User: The target is PilL, a type IV pilus biogenesis protein from Enterobacterales, or possibly one domain of it. The binder is an 81-residue minibinder.

Target: MPKTPIQTEKNWRAQKGSTLKETLYLWVEQEKCLPDKKRTWSLIWDTDTNYRIDAPLSFSGTFRDALNGIFRLYAKATVPLFAGINTTQCLLKVDDQERHS

Starting binder: SEAERIERELRDAFERGDEREEYRLAVEYAGPKKAEELRGSLEQLRRDAASDDPEARREAERIFRWIYRMMVNYYLDRQAQ

What is the site like?

Reply: It spans the target's Ser42–Trp45 strand, nearby strands and loops bearing Arg39, Gln89 and Lys93, and a helix carrying Lys21 and Tyr25. The binder meets it with helices 3 and 4. All structures and binding changes here are computed predictions, not measurements. Each round alters the parent, the best binder so far.

User: The first round is E9A/S41N/Y74R. Binder Glu9 has no steady contact, Ser41 hydrogen-bonds to target Arg39 and Gln89, and binder Tyr74 rests against target Tyr25. What happens?

Reply: The modelled interface improves, making this the parent. Asn41 keeps both bonds and adds one to the target's Gln89 backbone, while Arg74 hydrogen-bonds to target Tyr25. The added polar contacts may help, but no swap is isolated.

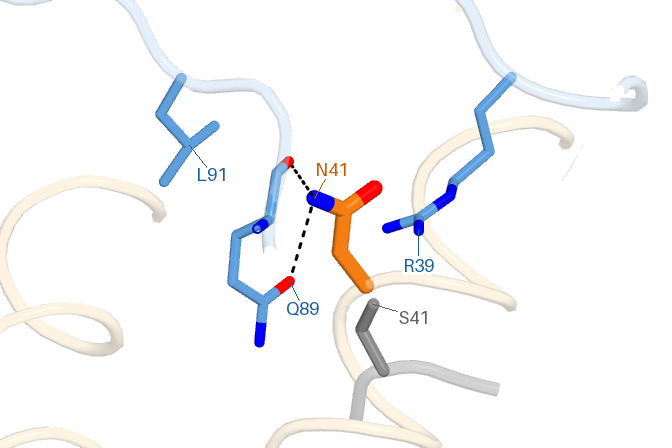
S41N near target Arg39, Gln89 and Leu91, with the old side chain gray, the new orange and the target blue. Dashes in these pictures mark polar contacts in a single prediction; the discussion ignores those that don't recur across predictions.

User: And K34M/G40M/R62A/I63V? Binder Lys34 hydrogen-bonds to target Ser42 and the Trp41 backbone. Binder Gly40 grazes target Arg39, binder Arg62 has no steady partner, and Ile63 lies against target Asn86, Gln89 and Leu91.

Reply: The predicted effect is strongly negative, with no reliable docking. Methionine cannot replace lysine's hydrogen bonds, one plausible cause among four swaps.

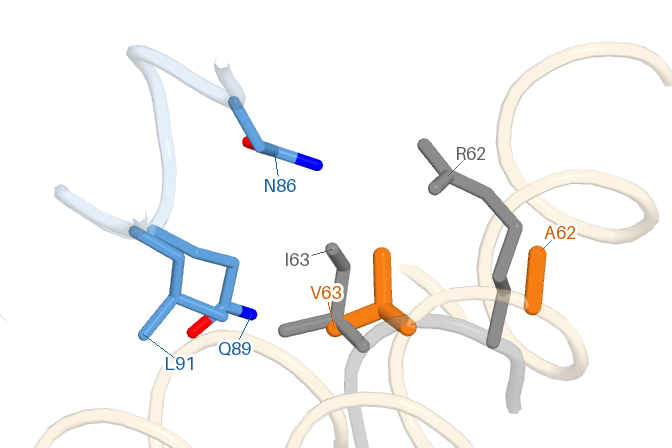
I63V and R62A with target Asn86, Gln89 and Leu91.

User: What about E59K/I63V/I67A? Binder Glu59 hydrogen-bonds to target Asn86, Ile63 packs as before, and Ile67 brushes target Leu91.

Reply: This is computed to be very unfavorable, and the binder's placement becomes uncertain. Shrinking two isoleucines may loosen helix 4's packing, though the charge reversal could also matter.

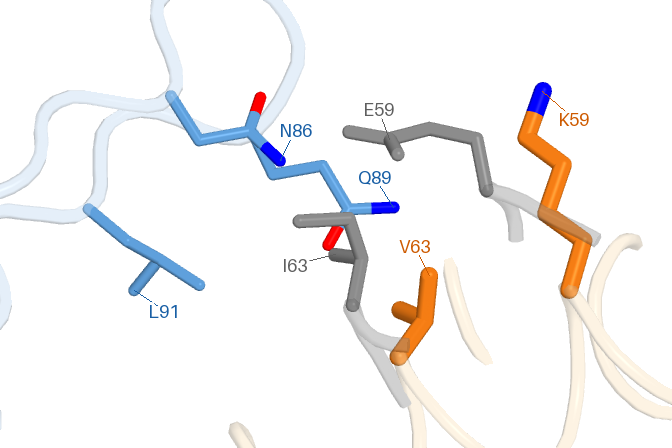
I63V and E59K with target Asn86, Gln89 and Leu91.

User: Next is N41E/W66F/R69N/R74W. Binder Asn41 and Arg74 have their first-round bonds. Trp66 covers target Ile44, Gly84, Leu91 and Lys93, and binder Arg69 forms a salt bridge with target Asp46.

Reply: The modelled interface deteriorates sharply, leaving no trustworthy arrangement. Four contacting residues change together, so the cause is unresolved.

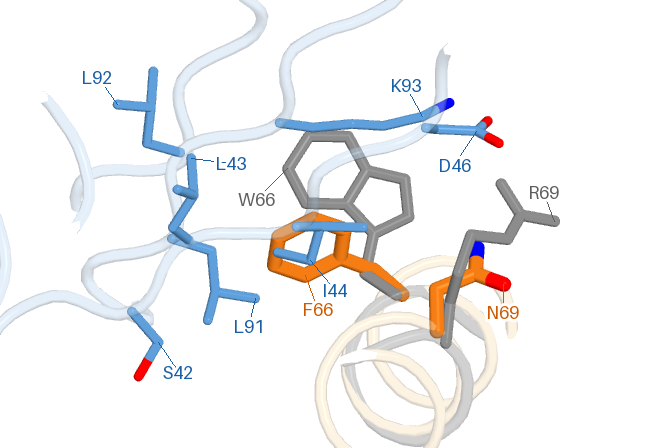
W66F and R69N overlaid on the parent's pose, near target Ile44, Asp46, Leu91 and Lys93.

User: How does Q44E fare? Binder Gln44 leans on target Gln89.

Reply: It is predicted to strengthen binding greatly and becomes the parent. Glu44 forms salt bridges with target Lys37 and Arg39, and binder Lys34 and Glu37 gain bonds to target Thr40. An acid probably suits this positively charged loop.

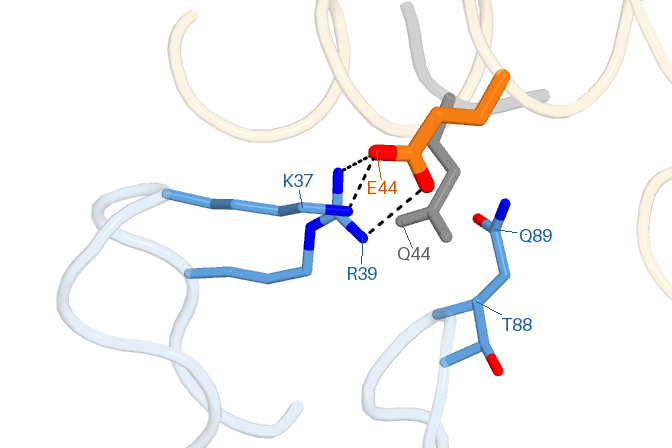
Q44E with target Lys37, Arg39 and Gln89.

User: Then W66D, where the binder's tryptophan covers target Ile44, Gly84, Leu91 and Lys93?

Reply: That is expected to hurt badly here. Asp66 still touches target Ile44 and pairs with Lys93, but loses the other packing, and binder Asn41 loses hydrogen bonds to target Arg39 and Gln89. In this parent, the new salt bridge apparently cannot offset those losses.

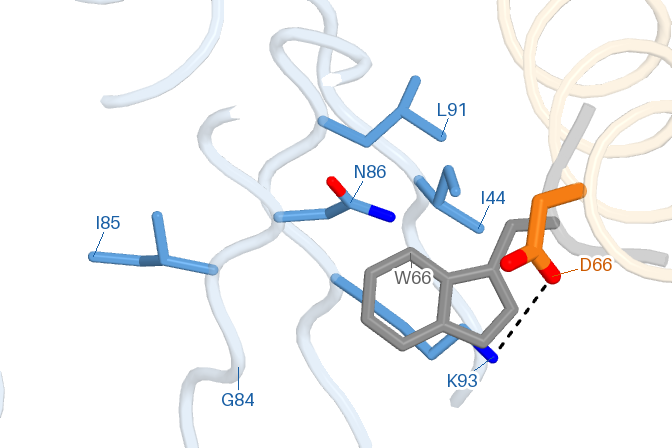
W66D with target Ile44, Gly84, Leu91 and Lys93.

User: What of E37L/E59G/R69K/D77S? Binder Glu37 hydrogen-bonds to target Thr40, and Glu59 now only skims target Asn86. Binder Arg69 pairs with target Asp46, and Asp77 bonds to target Lys21 and Tyr25.

Reply: The predicted effect is heavily negative, with no dependable binding position. Polar contacts at both ends of the site are disturbed, which may be why.

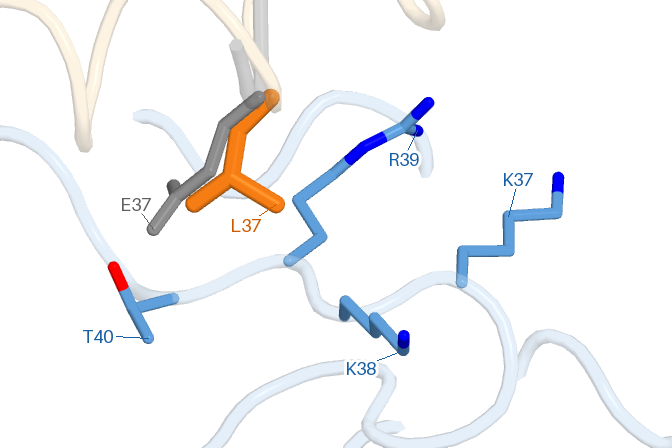
E37L overlaid on the parent's pose, beside target Lys37, Lys38, Arg39 and Thr40.

User: And K34S alone? The binder's lysine hydrogen-bonds to target Thr40 and Ser42.

Reply: It is predicted to weaken binding severely, and no credible complex emerges. Serine is probably too short to reach those partners, and it lacks the charge.

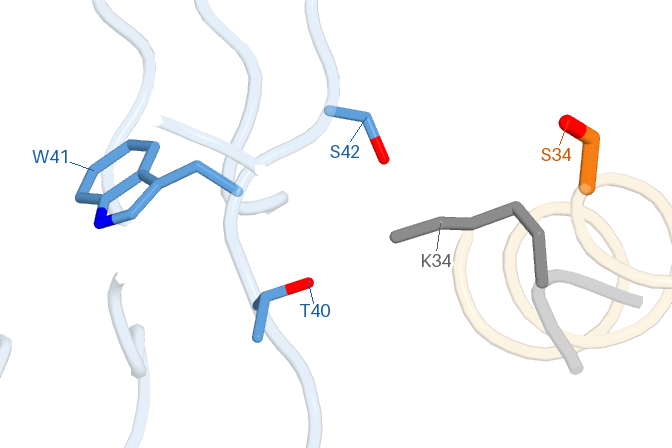
K34S with target Thr40, Trp41 and Ser42.

User: What does I63T do? Binder Ile63 sits against target Asn86 and Gln89.

Reply: The modelled interface deteriorates. Thr63 still touches target Gln89 and gains a hydrogen bond to Asn86, so the contacts alone don't explain it. Isoleucine's larger nonpolar surface may fit better.

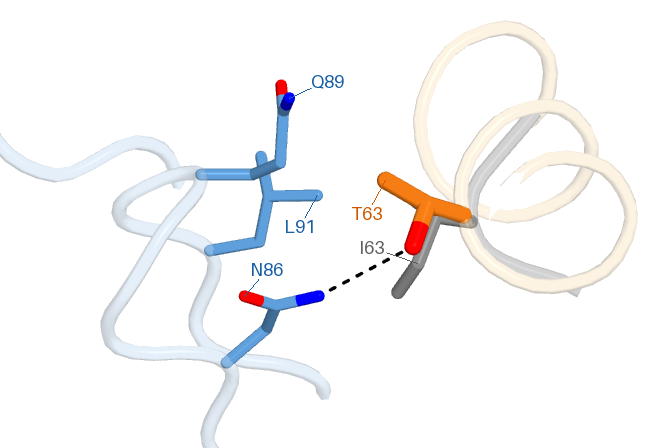
I63T with target Asn86, Gln89 and Leu91.

User: Now N41D/D48Q/W66D/R69Q. Binder Asn41 bonds to target Arg39 and Gln89, and binder Asp48 has no steady contact. Trp66 covers the patch around target Ile44, and Arg69 pairs with target Asp46.

Reply: The combination is computed to be favorable and is carried forward. Asp41 forms a salt bridge with target Arg39, and Asp66 forms one with target Lys93 while touching Ile44. Gln69 packs against target Ile44 and hydrogen-bonds to Asp46. Binder Lys33 gains a bond to target Thr40, though Glu44 loses target Lys37.

Since W66D is unfavorable alone, its effect seems to depend on its companions. Perhaps Asp41 secures the loop where Asn41 slips, but no variant isolates that.

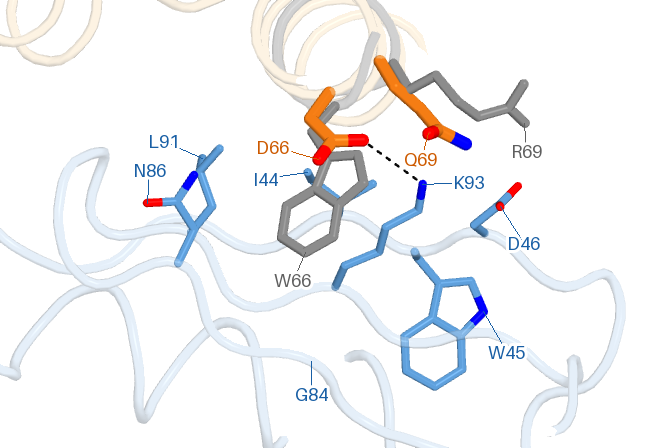
W66D and R69Q with target Ile44, Asp46, Leu91 and Lys93.

User: How about E37S? Binder Glu37 now rests on target Arg39 and bonds to it through its own backbone.

Reply: The predicted effect is negative. Ser37 keeps both contacts, but binder Lys33 loses its bond to target Thr40. Removing an acid beside the basic loop may also cost attraction.

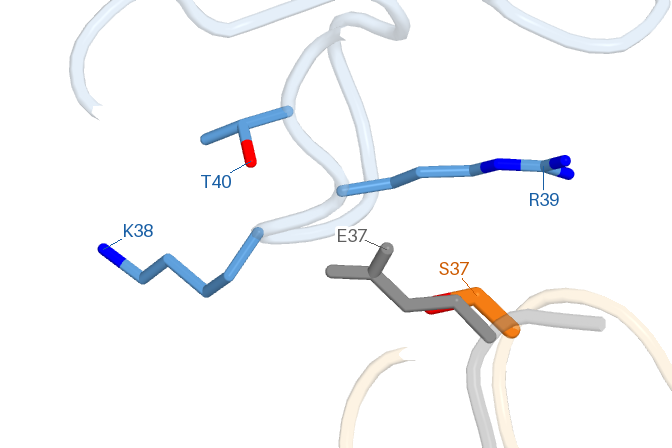
E37S with target Lys38, Arg39 and Thr40.

User: And D41L/L42Q/D66W/N73Q? Binder Asp41 and Asp66 pair with target Arg39 and Lys93. Binder Leu42 has no steady contact, and Asn73 touches target Trp45 and bonds to its backbone.

Reply: These are expected to hurt greatly, and the docking is unreliable. Losing both salt-bridging acids could be responsible, as could lengthening Asn73. The returning tryptophan can't be judged separately.

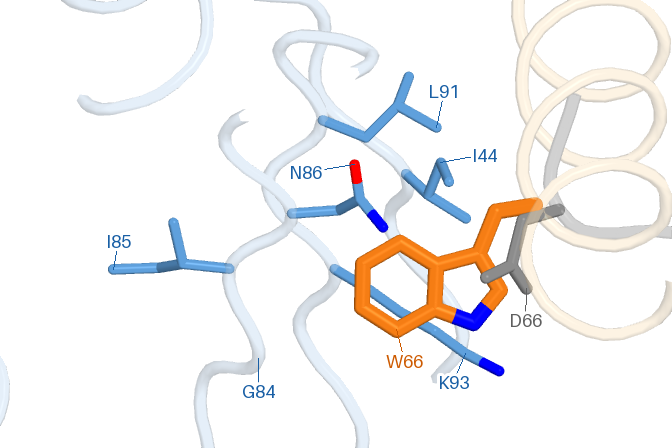
D66W with target Ile44, Gly84, Leu91 and Lys93.

User: What about K34R/D41N/Q69A/M70Q? Binder Lys34 bonds to target Thr40, Trp41 and Ser42, and Asp41 pairs with target Arg39. Binder Gln69 contacts target Ile44 and Asp46, while Met70 lies across target Ser42, Ile44 and Leu91.

Reply: The modelled interface deteriorates drastically, with no convincing fit. A polar glutamine may suit Met70's largely nonpolar patch poorly, but any of the swaps could contribute.

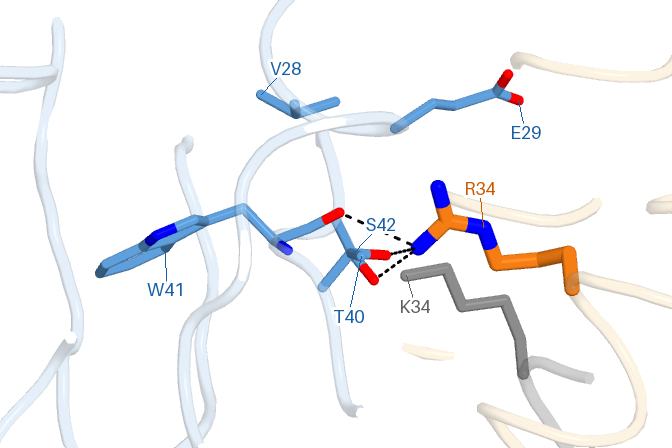
K34R with target Thr40, Trp41 and Ser42.

User: Next, E4R/D41S/Y68I/Q79L. Of these binder residues, only Asp41 has a steady partner, target Arg39.

Reply: This is predicted to weaken binding. Ser41 offers target Arg39 a hydrogen bond in place of a salt bridge, and binder Glu37 loses its backbone bond there. The missing charge is a likely cause, though the other swaps could act indirectly.

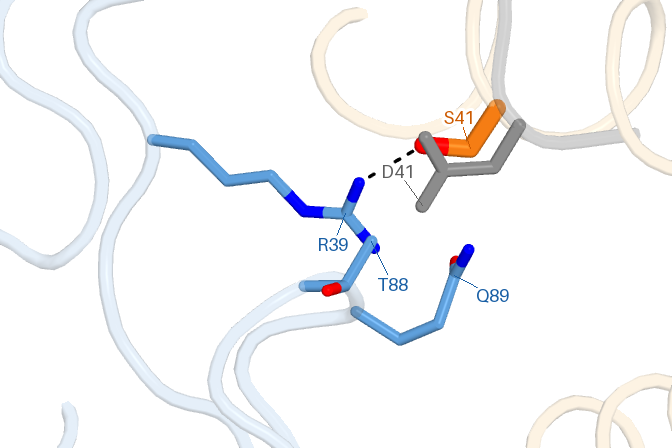
D41S with target Arg39, Thr88 and Gln89.

User: And N73W? The binder's asparagine touches target Trp45 and hydrogen-bonds to its backbone.

Reply: It is computed to be highly unfavorable, leaving the binder without a clear placement. A bulky ring probably cannot reproduce the small amide's close approach to the strand.

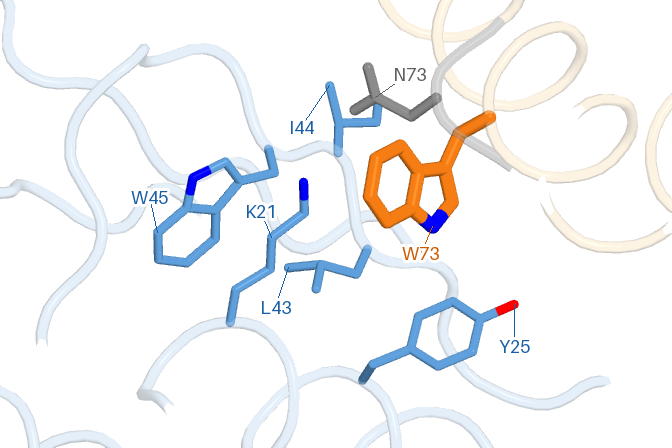
N73W with target Tyr25, Ile44 and Trp45.

User: What happens with M70I, where binder Met70 spans target Ser42, Ile44 and Leu91?

Reply: The predicted effect is strongly negative, with no reliable complex. Both residues are hydrophobic, so shape likely matters: isoleucine branches near the backbone and lacks methionine's flexible reach.

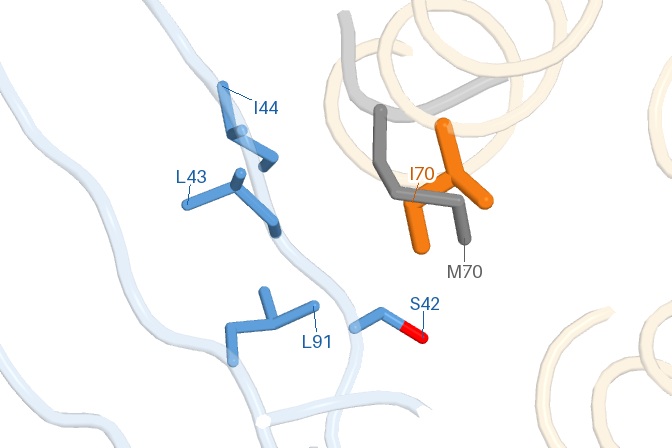
M70I with target Ser42, Ile44 and Leu91.

User: And E37Q/Q69E/R74W? Binder Glu37 contacts target Arg39, Gln69 bonds to target Asp46, and Arg74 now pairs with target Glu29.

Reply: The set is expected to hurt substantially, and the arrangement is uncertain. Glu69 might repel target Asp46, and tryptophan cannot keep the salt bridge, but neither effect is isolated.

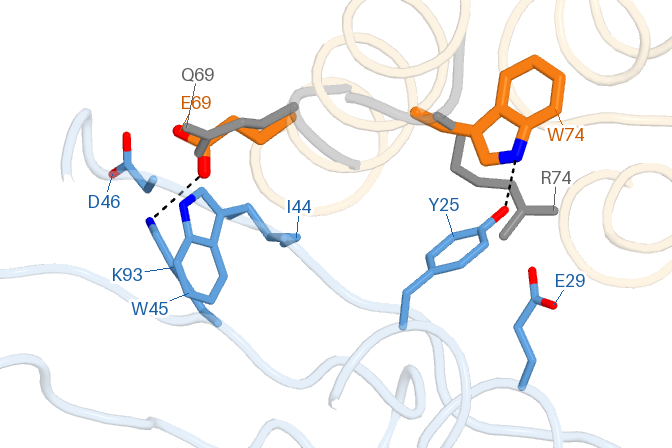
Q69E and R74W with target Tyr25, Glu29, Ile44 and Asp46.

User: How does K34R/D41A/N73S/D77N do? Binder Lys34 bonds to target Thr40 through Ser42, Asp41 to target Arg39, Asn73 to target Trp45, and Asp77 to target Lys21 and Tyr25.

Reply: The modelled interface deteriorates steeply, without a dependable docking. Two salt-bridging acids disappear while two hydrogen-bonding side chains change length, so the damage may be cumulative.

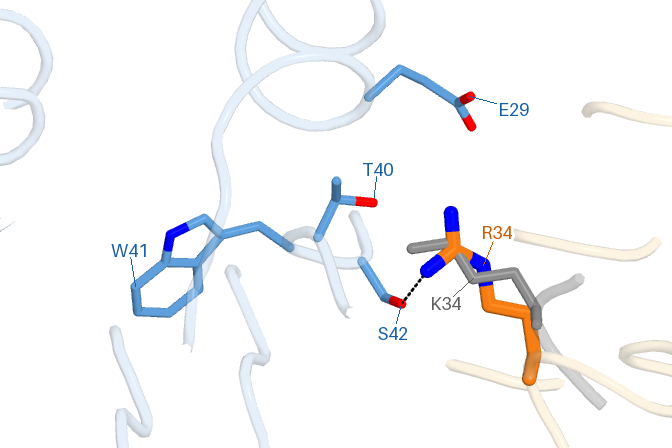
K34R with target Glu29, Thr40, Trp41 and Ser42.

User: What about K34T/E37A/N73H/R74K? Binder Lys34 and Glu37 hold the target's Arg39–Ser42 stretch, Asn73 holds target Trp45, and Arg74 pairs with target Glu29.

Reply: They are predicted to weaken binding greatly, with no trustworthy placement. Shortening Lys34 and enlarging Asn73 echo unfavorable single swaps, so either may contribute.

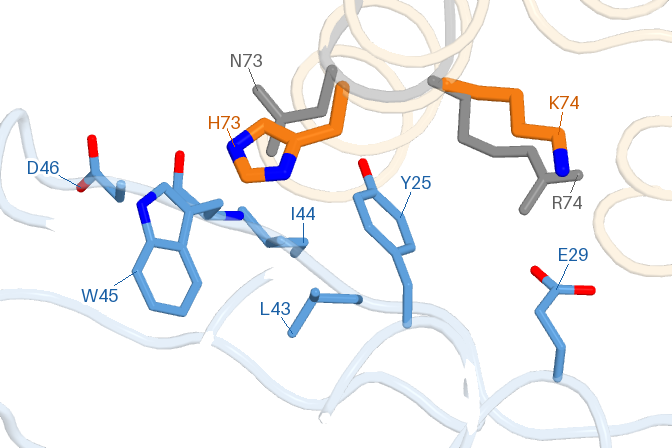
N73H and R74K overlaid on the parent's pose, near target Tyr25, Glu29 and Trp45.

User: Which design comes out best?

Reply: The one from the tenth round, carrying E9A/S41D/Q44E/D48Q/W66D/R69Q/Y74R relative to the start. Its modelled interface is confident and greatly improved.

Final binder: SEAERIERALRDAFERGDEREEYRLAVEYAGPKKAEELRGDLEELRRQAASDDPEARREAERIFRDIYQMMVNRYLDRQAQ

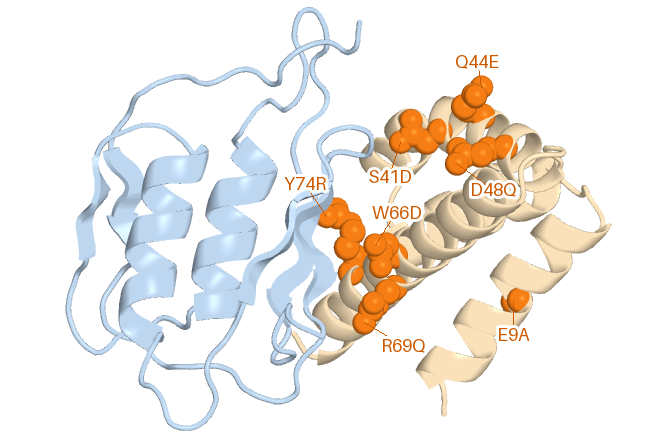
The final complex, with the target pale blue, the binder pale orange and side chains that differ from the start as orange spheres.

User: So what does this target want from a binder?

Reply: The predictions favor acids at binder positions 37, 41 and 44, facing the target's basic Arg39 loop. Along the adjoining stretch of target, they favor a long lysine at binder position 34 for Thr40 through Ser42, a flexible methionine at 70 over Ile44 and Leu91, and a small amide at 73 for the Trp45 backbone. Isoleucine is preferred to threonine at binder position 63.

Binder Arg74 and Asp77 complement target Glu29 and Lys21, though neither is tested alone. Binder Asp66, facing target Lys93, is favored only in a package with Asp41, Gln48 and Gln69.

The predictions argue against shortening binder Lys34, putting a branched side chain at 70 or bulk at 73, removing the loop-facing acids, or replacing Trp66 with aspartate on its own.